# Binder notebook: an antibody Fv against a plant dioxygenase domain

The target was an Fe2OG dioxygenase domain-containing protein from Mesangiospermae.

Target sequence: MQVLRYKRSQYYSLHCDYFNNITHIKKGGQRVATMLMYLNDDVEGGETYFPMASAGECSCGGMMVRGLCVKPSQGDALLFWSLGLNGRLDPNTSHAGCPVLRGEKWSATKWMRERTVS

Starting antibody Fv, heavy chain (HC) and light chain (LC), each numbered sequentially along the chain shown: VH: EVQLLESGGGLVQPGGSLRLSCAASGFTVSNFDMSWVRQAPGKGLEWVSAIQAVLGDTYYADSVKGRFTISRDNSKNTLYLQMNSLRAEDTAVYYCVKDAQDIGRNIPSSEPSWGRGTTVTVSS VL: QSVLTQPPSVSEAPGQRVTIACSGSSSYIEKRSISWYQQLPGKAPTLLIYYDDERASGVSDRFSGSKSGTSASLAISGLQSEDEADYYCAANDFLTLSTVFGGGTKVTVL

Every structure, contact and binding outcome below was computed; none was measured in a laboratory.

## Trial 1: HC L55I and LC D52V

The first trial paired two substitutions, L55I in CDR-H2 and D52V in CDR-L2. By the score the pair was level with the baseline, here the starting design, which was kept. HC L55 had packed on target L14; I55 still did, and also reached target M52. LC D52 had hydrogen-bonded to target S9, a contact that V52 lost. Isoleucine is about as large and greasy as leucine, which may be why the HC contact survived.

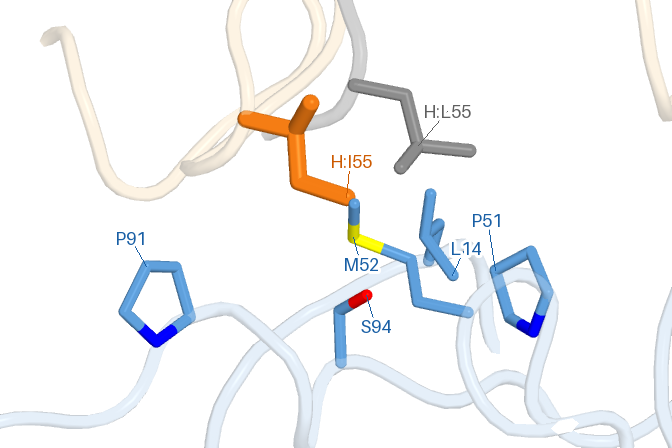
HC L55I with target residues L14, P51, M52, P91 and S94; the old side chain is gray, the new one orange and the target blue. Only one of the repeated predictions is pictured each time, with dashes for its possible hydrogen bonds; only those that persist from model to model count as bonds in the text.

## Trial 2: HC N31M and HC D33V

Both substitutions fell in CDR-H1. Together they were neither superior nor inferior by the score, so the baseline stayed. N31 had hydrogen-bonded to target N20; M31 instead packed on target Y18 and N20. Residue 33 only grazed target S13, as aspartate or as valine. Methionine's larger nonpolar surface probably made up for the lost hydrogen bond.

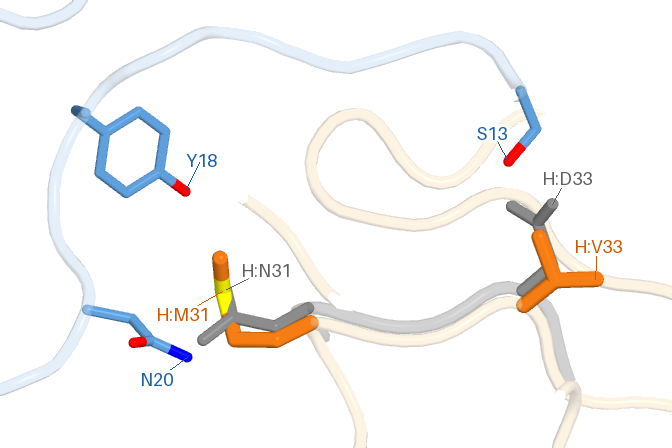
HC N31M and D33V beside target S13, Y18 and N20, with the old binder laid onto the new pose.

## Trial 3: HC D102K, HC I107V and LC S33G

This trial changed two CDR-H3 residues and one in CDR-L1. The result was indistinguishable from the baseline by the score, and the triple was not carried forward. D102 had lightly touched target Y12; K102 lay loosely near target Y6, Q10 and Y11. I107 gave up a slight contact with target L4 when shortened to valine, and LC G33 kept only a light touch on target S9. None of the three had held a strong contact to begin with, which plausibly explains the small effect.

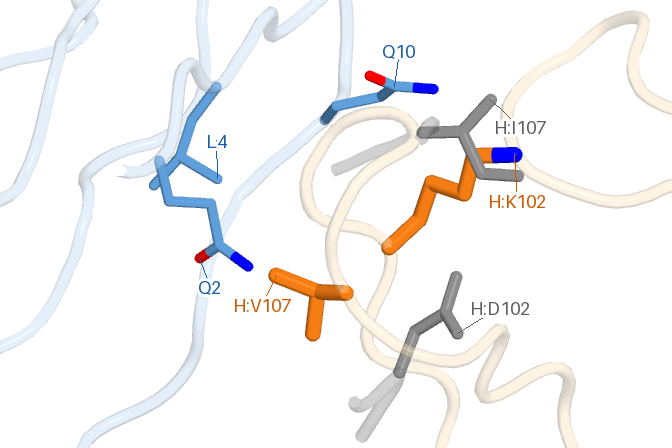
HC D102K and I107V near target L4, Q2 and Q10, with the old binder laid onto the new pose.

## Trial 4: HC V54S

A single CDR-H2 substitution, V54S, was superior to the baseline by the score and became the new baseline. V54 had packed on target C16 and P91. The side chain of S54 instead hydrogen-bonded to the backbone of target C16. Nearby, HC L55 now packed on C16, the backbone of HC S30 hydrogen-bonded to target N20, and the side chain of HC Q101 hydrogen-bonded to the backbone of target S13. A small polar side chain seemed to suit this spot better than a greasy one.

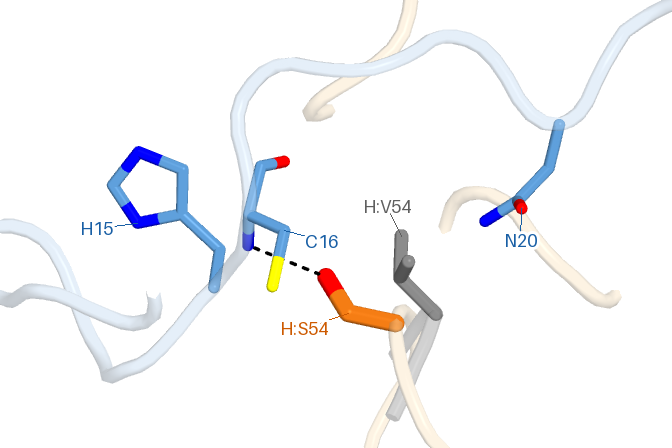
HC V54S with target H15, C16 and N20, the old binder laid onto the new pose.

## Trial 5: HC D33E and LC L95M

D33E lengthened an acid in CDR-H1, and L95M exchanged one nonpolar side chain for another in CDR-L3. The score put the pair level with the baseline, which remained in place. In the current pose D33 hydrogen-bonded to target S13; E33 only brushed it, and HC Q101 also lost a hydrogen bond to S13. LC M95 kept L95's packing on target Y49 and added V65. That added nonpolar contact may have offset the polar losses, though the pair cannot show it.

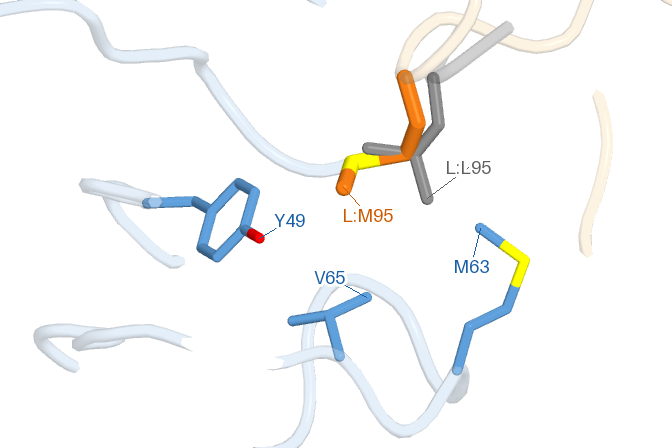
LC L95M with target residues Y49, M63 and V65.

## Trial 6: HC T28L

T28L, in CDR-H1, gave no meaningful difference by the score, and the baseline was retained. T28 had hydrogen-bonded to target N21, while L28 packed on the same residue. HC Q101 also lost its packing on target S13. One modest contact had replaced another, a likely reason for the tie.

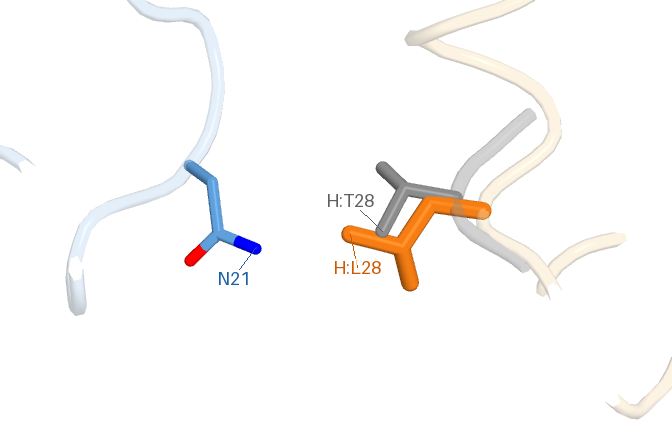
HC T28L beside target N21.

## Trial 7: LC D53P and LC L97N

This pair changed D53 in CDR-L2 and L97 in CDR-L3. It was inferior by the score and was dropped. D53 had formed a salt bridge with target K7, which uncharged P53 could not; L97's faint touch on target S13 also vanished. On the heavy chain, the S30 backbone hydrogen bond to target N20 was lost, as was the packing of L55 on target P91 and of P108 on target Y12. The backbone of HC S109 gained a hydrogen bond with the backbone of target Y11. Which substitution did the harm was left open.

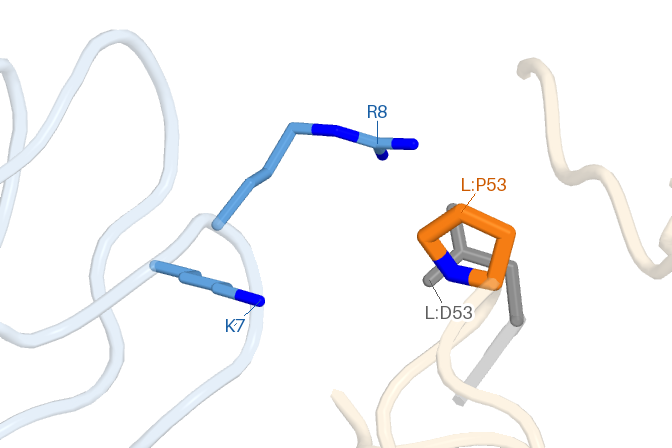
LC D53P with target residues K7 and R8.

## Trial 8: HC I103P

I103P, in CDR-H3, came out even with the baseline by the score and was not adopted. I103 had packed on target H15, whereas P103 only grazed target Y12. Two neighbors also lost contacts: HC L55 its packing on target C16, and HC Q101 its hydrogen bond to the backbone of target S13. The contacts do not explain why such losses cost nothing in the prediction.

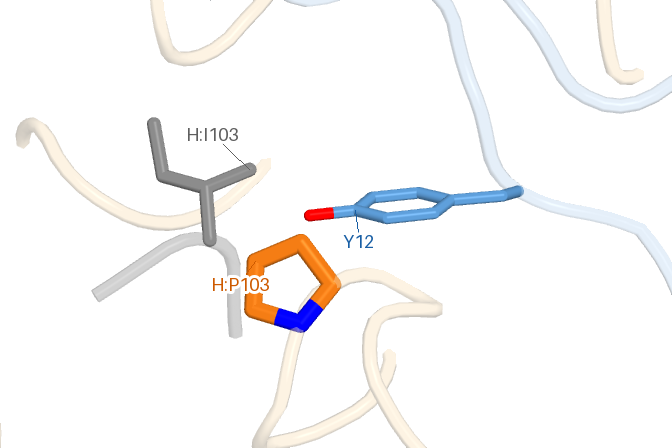
HC I103P near target Y12, with the old binder laid onto the new pose.

## Trial 9: HC I103L and LC D53T

Position 103 was revisited with leucine, alongside D53T in CDR-L2. Again the score matched the baseline, which stood. L103 kept the packing on target H15 and added target Y12. T53 lost the salt bridge with target K7, LC E54 no longer packed on K7, and LC F94 no longer packed on target A96. The HC S30 backbone hydrogen bond to target N20 disappeared too. The extra packing by L103 may have balanced these losses.

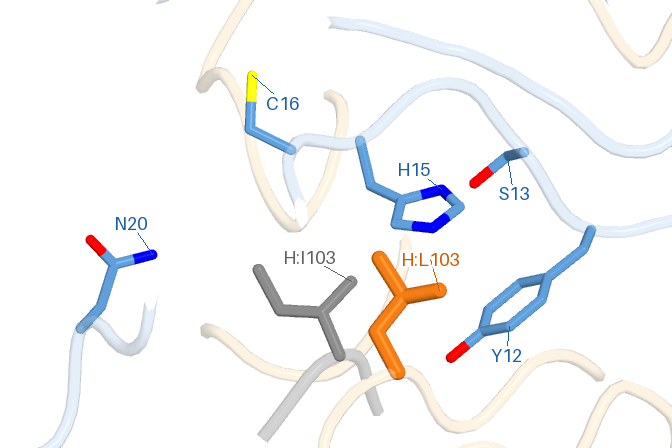
HC I103L among target residues Y12, S13, H15, C16 and N20.

## Trial 10: HC I103H, LC K31Y and LC I34V

This trial joined I103H in CDR-H3 to K31Y and I34V in CDR-L1. The triple was superior by the score and became the new baseline. I103 had packed on target H15; H103 packed on target Y12, S13 and H15 and hydrogen-bonded to S13. LC K31 had packed on target G62 and hydrogen-bonded to its backbone, while Y31 packed on target G62, M63 and L101. V34 made only a light touch on target S9. The gain came even though LC D53 lost its salt bridge with target K7. Aromatic rings at 103 and 31 offer broad contact surfaces, a plausible source of the gain, but the three substitutions were not separated.

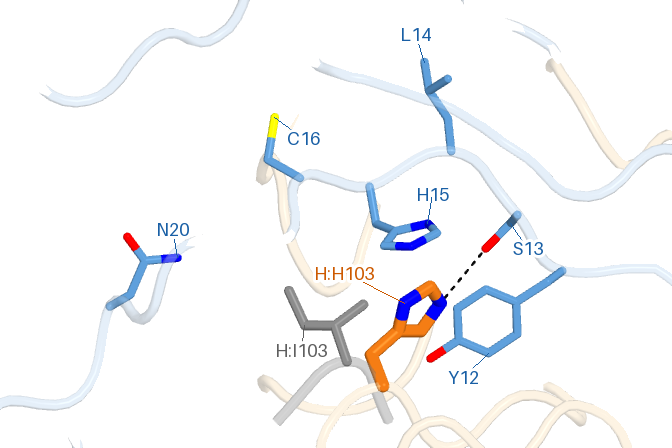
HC I103H with target residues Y12, S13, L14, H15, C16 and N20.

## Trial 11: HC D99E and LC E54K

D99E kept the charge in CDR-H3, while E54K reversed it in CDR-L2. The pair was on a par with the baseline by the score, so nothing changed. E54 had formed a salt bridge with target K7; K54 made no steady contact, as expected between two positive charges. E99 lost a faint touch on target Y11. The backbone of LC Y51 gained a hydrogen bond to target S9, which may have softened the loss.

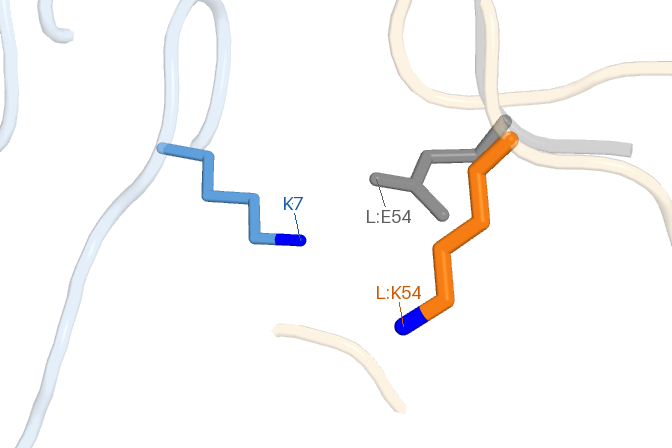
LC E54K beside target K7.

## Trial 12: LC N92D

N92D, in CDR-L3, left the score essentially unmoved, and the baseline was kept. Both N92 and D92 only skimmed target Y11. With so little contact before or after, a small effect is unsurprising.

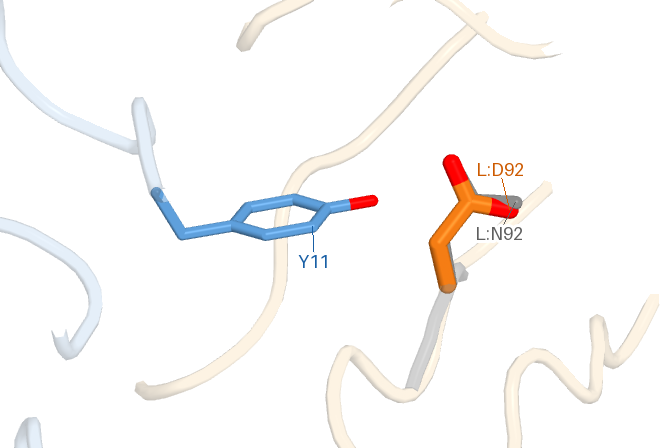
LC N92D near target Y11.

## Trial 13: HC S54L, LC D52V and LC F94L

Three substitutions were made together, in CDR-H2, CDR-L2 and CDR-L3. The result was far inferior by the score, and all three were discarded. S54 had packed on target H15 and hydrogen-bonded to the backbone of C16; L54 packed on target N20 instead. LC V52 still packed on target S9 but lost D52's hydrogen bond to it. LC F94 had packed on target Y11, C60, C98 and P99, while L94 reached only Y11 and S13. HC L55 also left target C16, and HC Q101 left target Y11. Losing F94's broad aromatic surface probably contributed, but the blame cannot be divided.

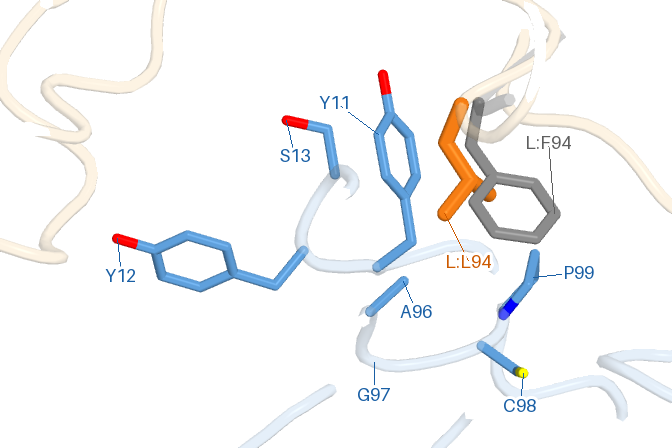
LC F94L with target residues Y11, Y12, S13, A96, G97, C98 and P99.

## Trial 14: HC I107D and LC D93H

I107D placed an acid in CDR-H3, and D93H replaced one with an imidazole ring in CDR-L3. Superior by the score, the pair was carried forward as the new baseline. I107 had lightly touched target Q2 and Y12; D107 touched only Y12. LC D93 had no steady contact, whereas H93 packed on target M63. LC F94 also gained packing on target Y49 and M63, while leaving C98. The new contacts around M63 point towards H93 as the likelier contributor, without proving it.

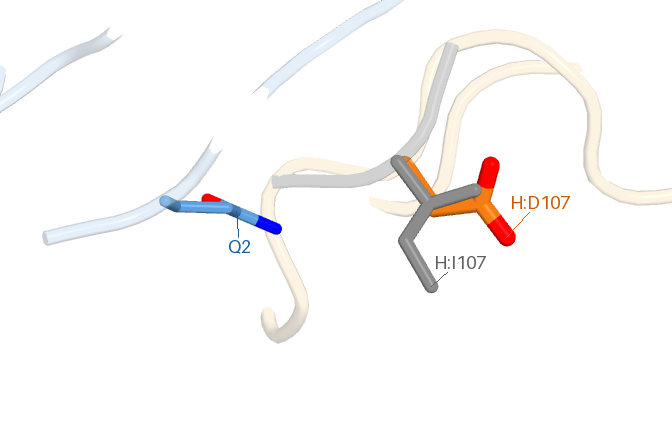
HC I107D beside target Q2.

## Trial 15: HC N106H and LC N92D

N92D returned, now with N106H in CDR-H3. This combination was superior by the score and became the new baseline. N106 had packed on target W111; H106 packed on and hydrogen-bonded to target R5. HC Q101 gained a backbone-to-backbone hydrogen bond with target S13 and a side-chain one to the backbone of target L14, and HC Q52 packed on L14. HC H103 lost its hydrogen bond to S13 and its packing on Y12. Since N92D alone had changed little in an earlier background, N106H is the likelier source of the gain.

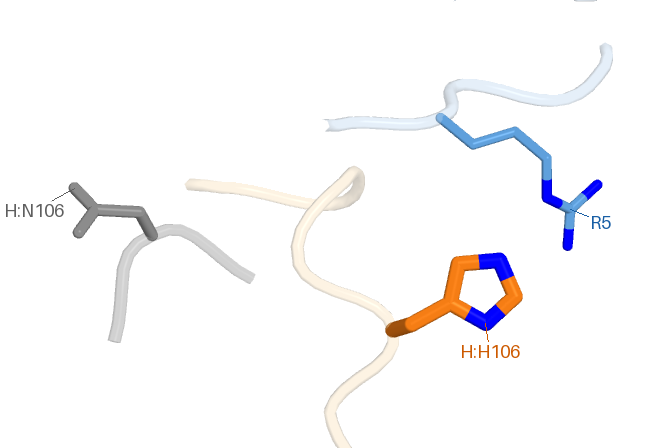
HC N106H with target R5, the old binder laid onto the new pose.

## Trial 16: LC R32F, LC Y51A and LC L95S

This light-chain triple covered CDR-L1, CDR-L2 and CDR-L3. It was inferior by the score, and the baseline was unchanged. F32, like R32, barely met target S9, and A51 still packed on target Q10 as Y51 had. L95 had packed on target L14 and Y49, but S95 only grazed M63. HC L55 lost target H15 and C16 while gaining P91, and HC Q101 lost a hydrogen bond to S13. New hydrogen bonds from HC N31 to target N20 and HC S54 to target S94 did not compensate. The smaller, polar serine at 95 may have weakened the nonpolar packing, but the trial does not isolate it.

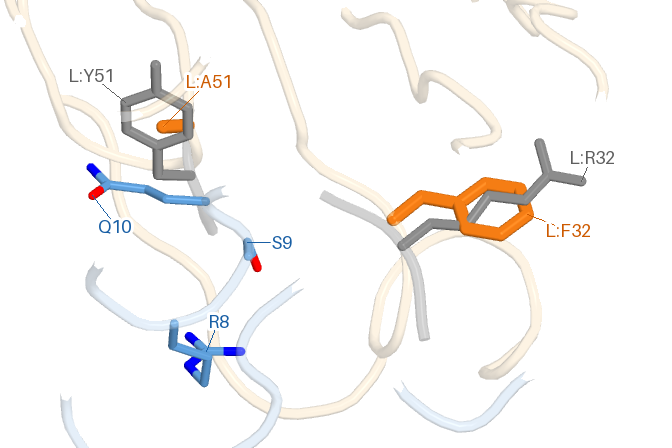
LC Y51A and R32F with target residues R8, S9 and Q10.

## Trial 17: HC H103V

H103V, in CDR-H3, was far inferior by the score and was rejected. H103 had packed on target Q10 and Y11 and shared a backbone-to-backbone hydrogen bond with Y11; V103 kept only the Q10 packing. HC Q101 lost its backbone hydrogen bond with target S13, and HC L55 lost target H15 and C16. New packing by HC R105 on target Q2 and LC Y51 on Y11 did not make up for this. Valine's smaller, nonaromatic side chain probably supported less of this contact network.

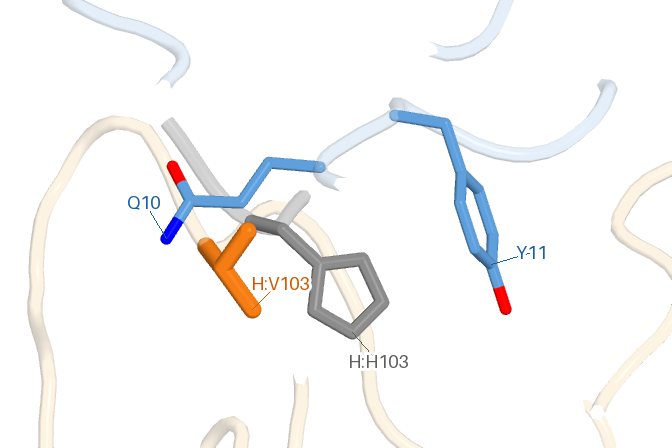
HC H103V with target residues Q10 and Y11.

## The final design

The overall best was the baseline set in trial 15, far superior to the starting design by the score. It carried HC V54S, I103H, N106H and I107D, and LC K31Y, I34V, N92D and D93H.

Final design: VH: EVQLLESGGGLVQPGGSLRLSCAASGFTVSNFDMSWVRQAPGKGLEWVSAIQASLGDTYYADSVKGRFTISRDNSKNTLYLQMNSLRAEDTAVYYCVKDAQDHGRHDPSSEPSWGRGTTVTVSS VL: QSVLTQPPSVSEAPGQRVTIACSGSSSYIEYRSVSWYQQLPGKAPTLLIYYDDERASGVSDRFSGSKSGTSASLAISGLQSEDEADYYCAADHFLTLSTVFGGGTKVTVL

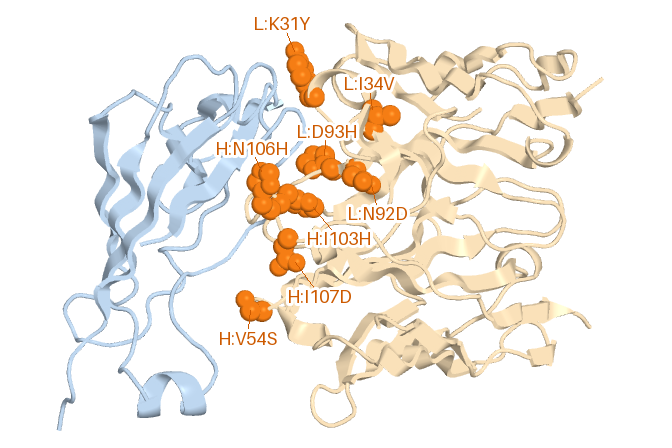
The whole final complex, with the target pale blue, the binder pale orange and the side chains that differ from the start as orange spheres.

## What this target wants from a binder

The predictions favor a heavy chain that holds the target's Y11 to C16 stretch. At HC 54, a small polar serine was favored over valine in a clean test; leucine there appeared only in a losing combination. HC L55 packed on L14, H15 and C16, and isoleucine looked tolerable. HC Q101 supplied hydrogen bonds to S13 and L14, though it was never itself varied.

At HC 103, histidine is the predicted choice. Replacing it with valine was heavily penalized in the late design, although isoleucine, leucine and proline had scored alike earlier, so the preference may depend on the surrounding design. Histidine at HC 106 is a promising partner for R5.

The light chain appears to need nonpolar and aromatic surface against C60, M63, A96 and P99. Keeping F94 is prudent, as is a sizeable nonpolar residue at 95, where methionine was tolerated; the evidence against leucine at 94 and serine at 95 comes from combined changes. Tyrosine at 31 and histidine at 93 came with gains, also in combinations.

Acids near K7 fit its positive charge, yet losing a single salt bridge at LC 53 or 54 was often tolerated. Proline at 53 is best treated with caution, since it was tested only alongside L97N. Above all, the predictions advise against trading the small polar group at HC 54 or the ring at HC 103 for plain greasy side chains in the final design.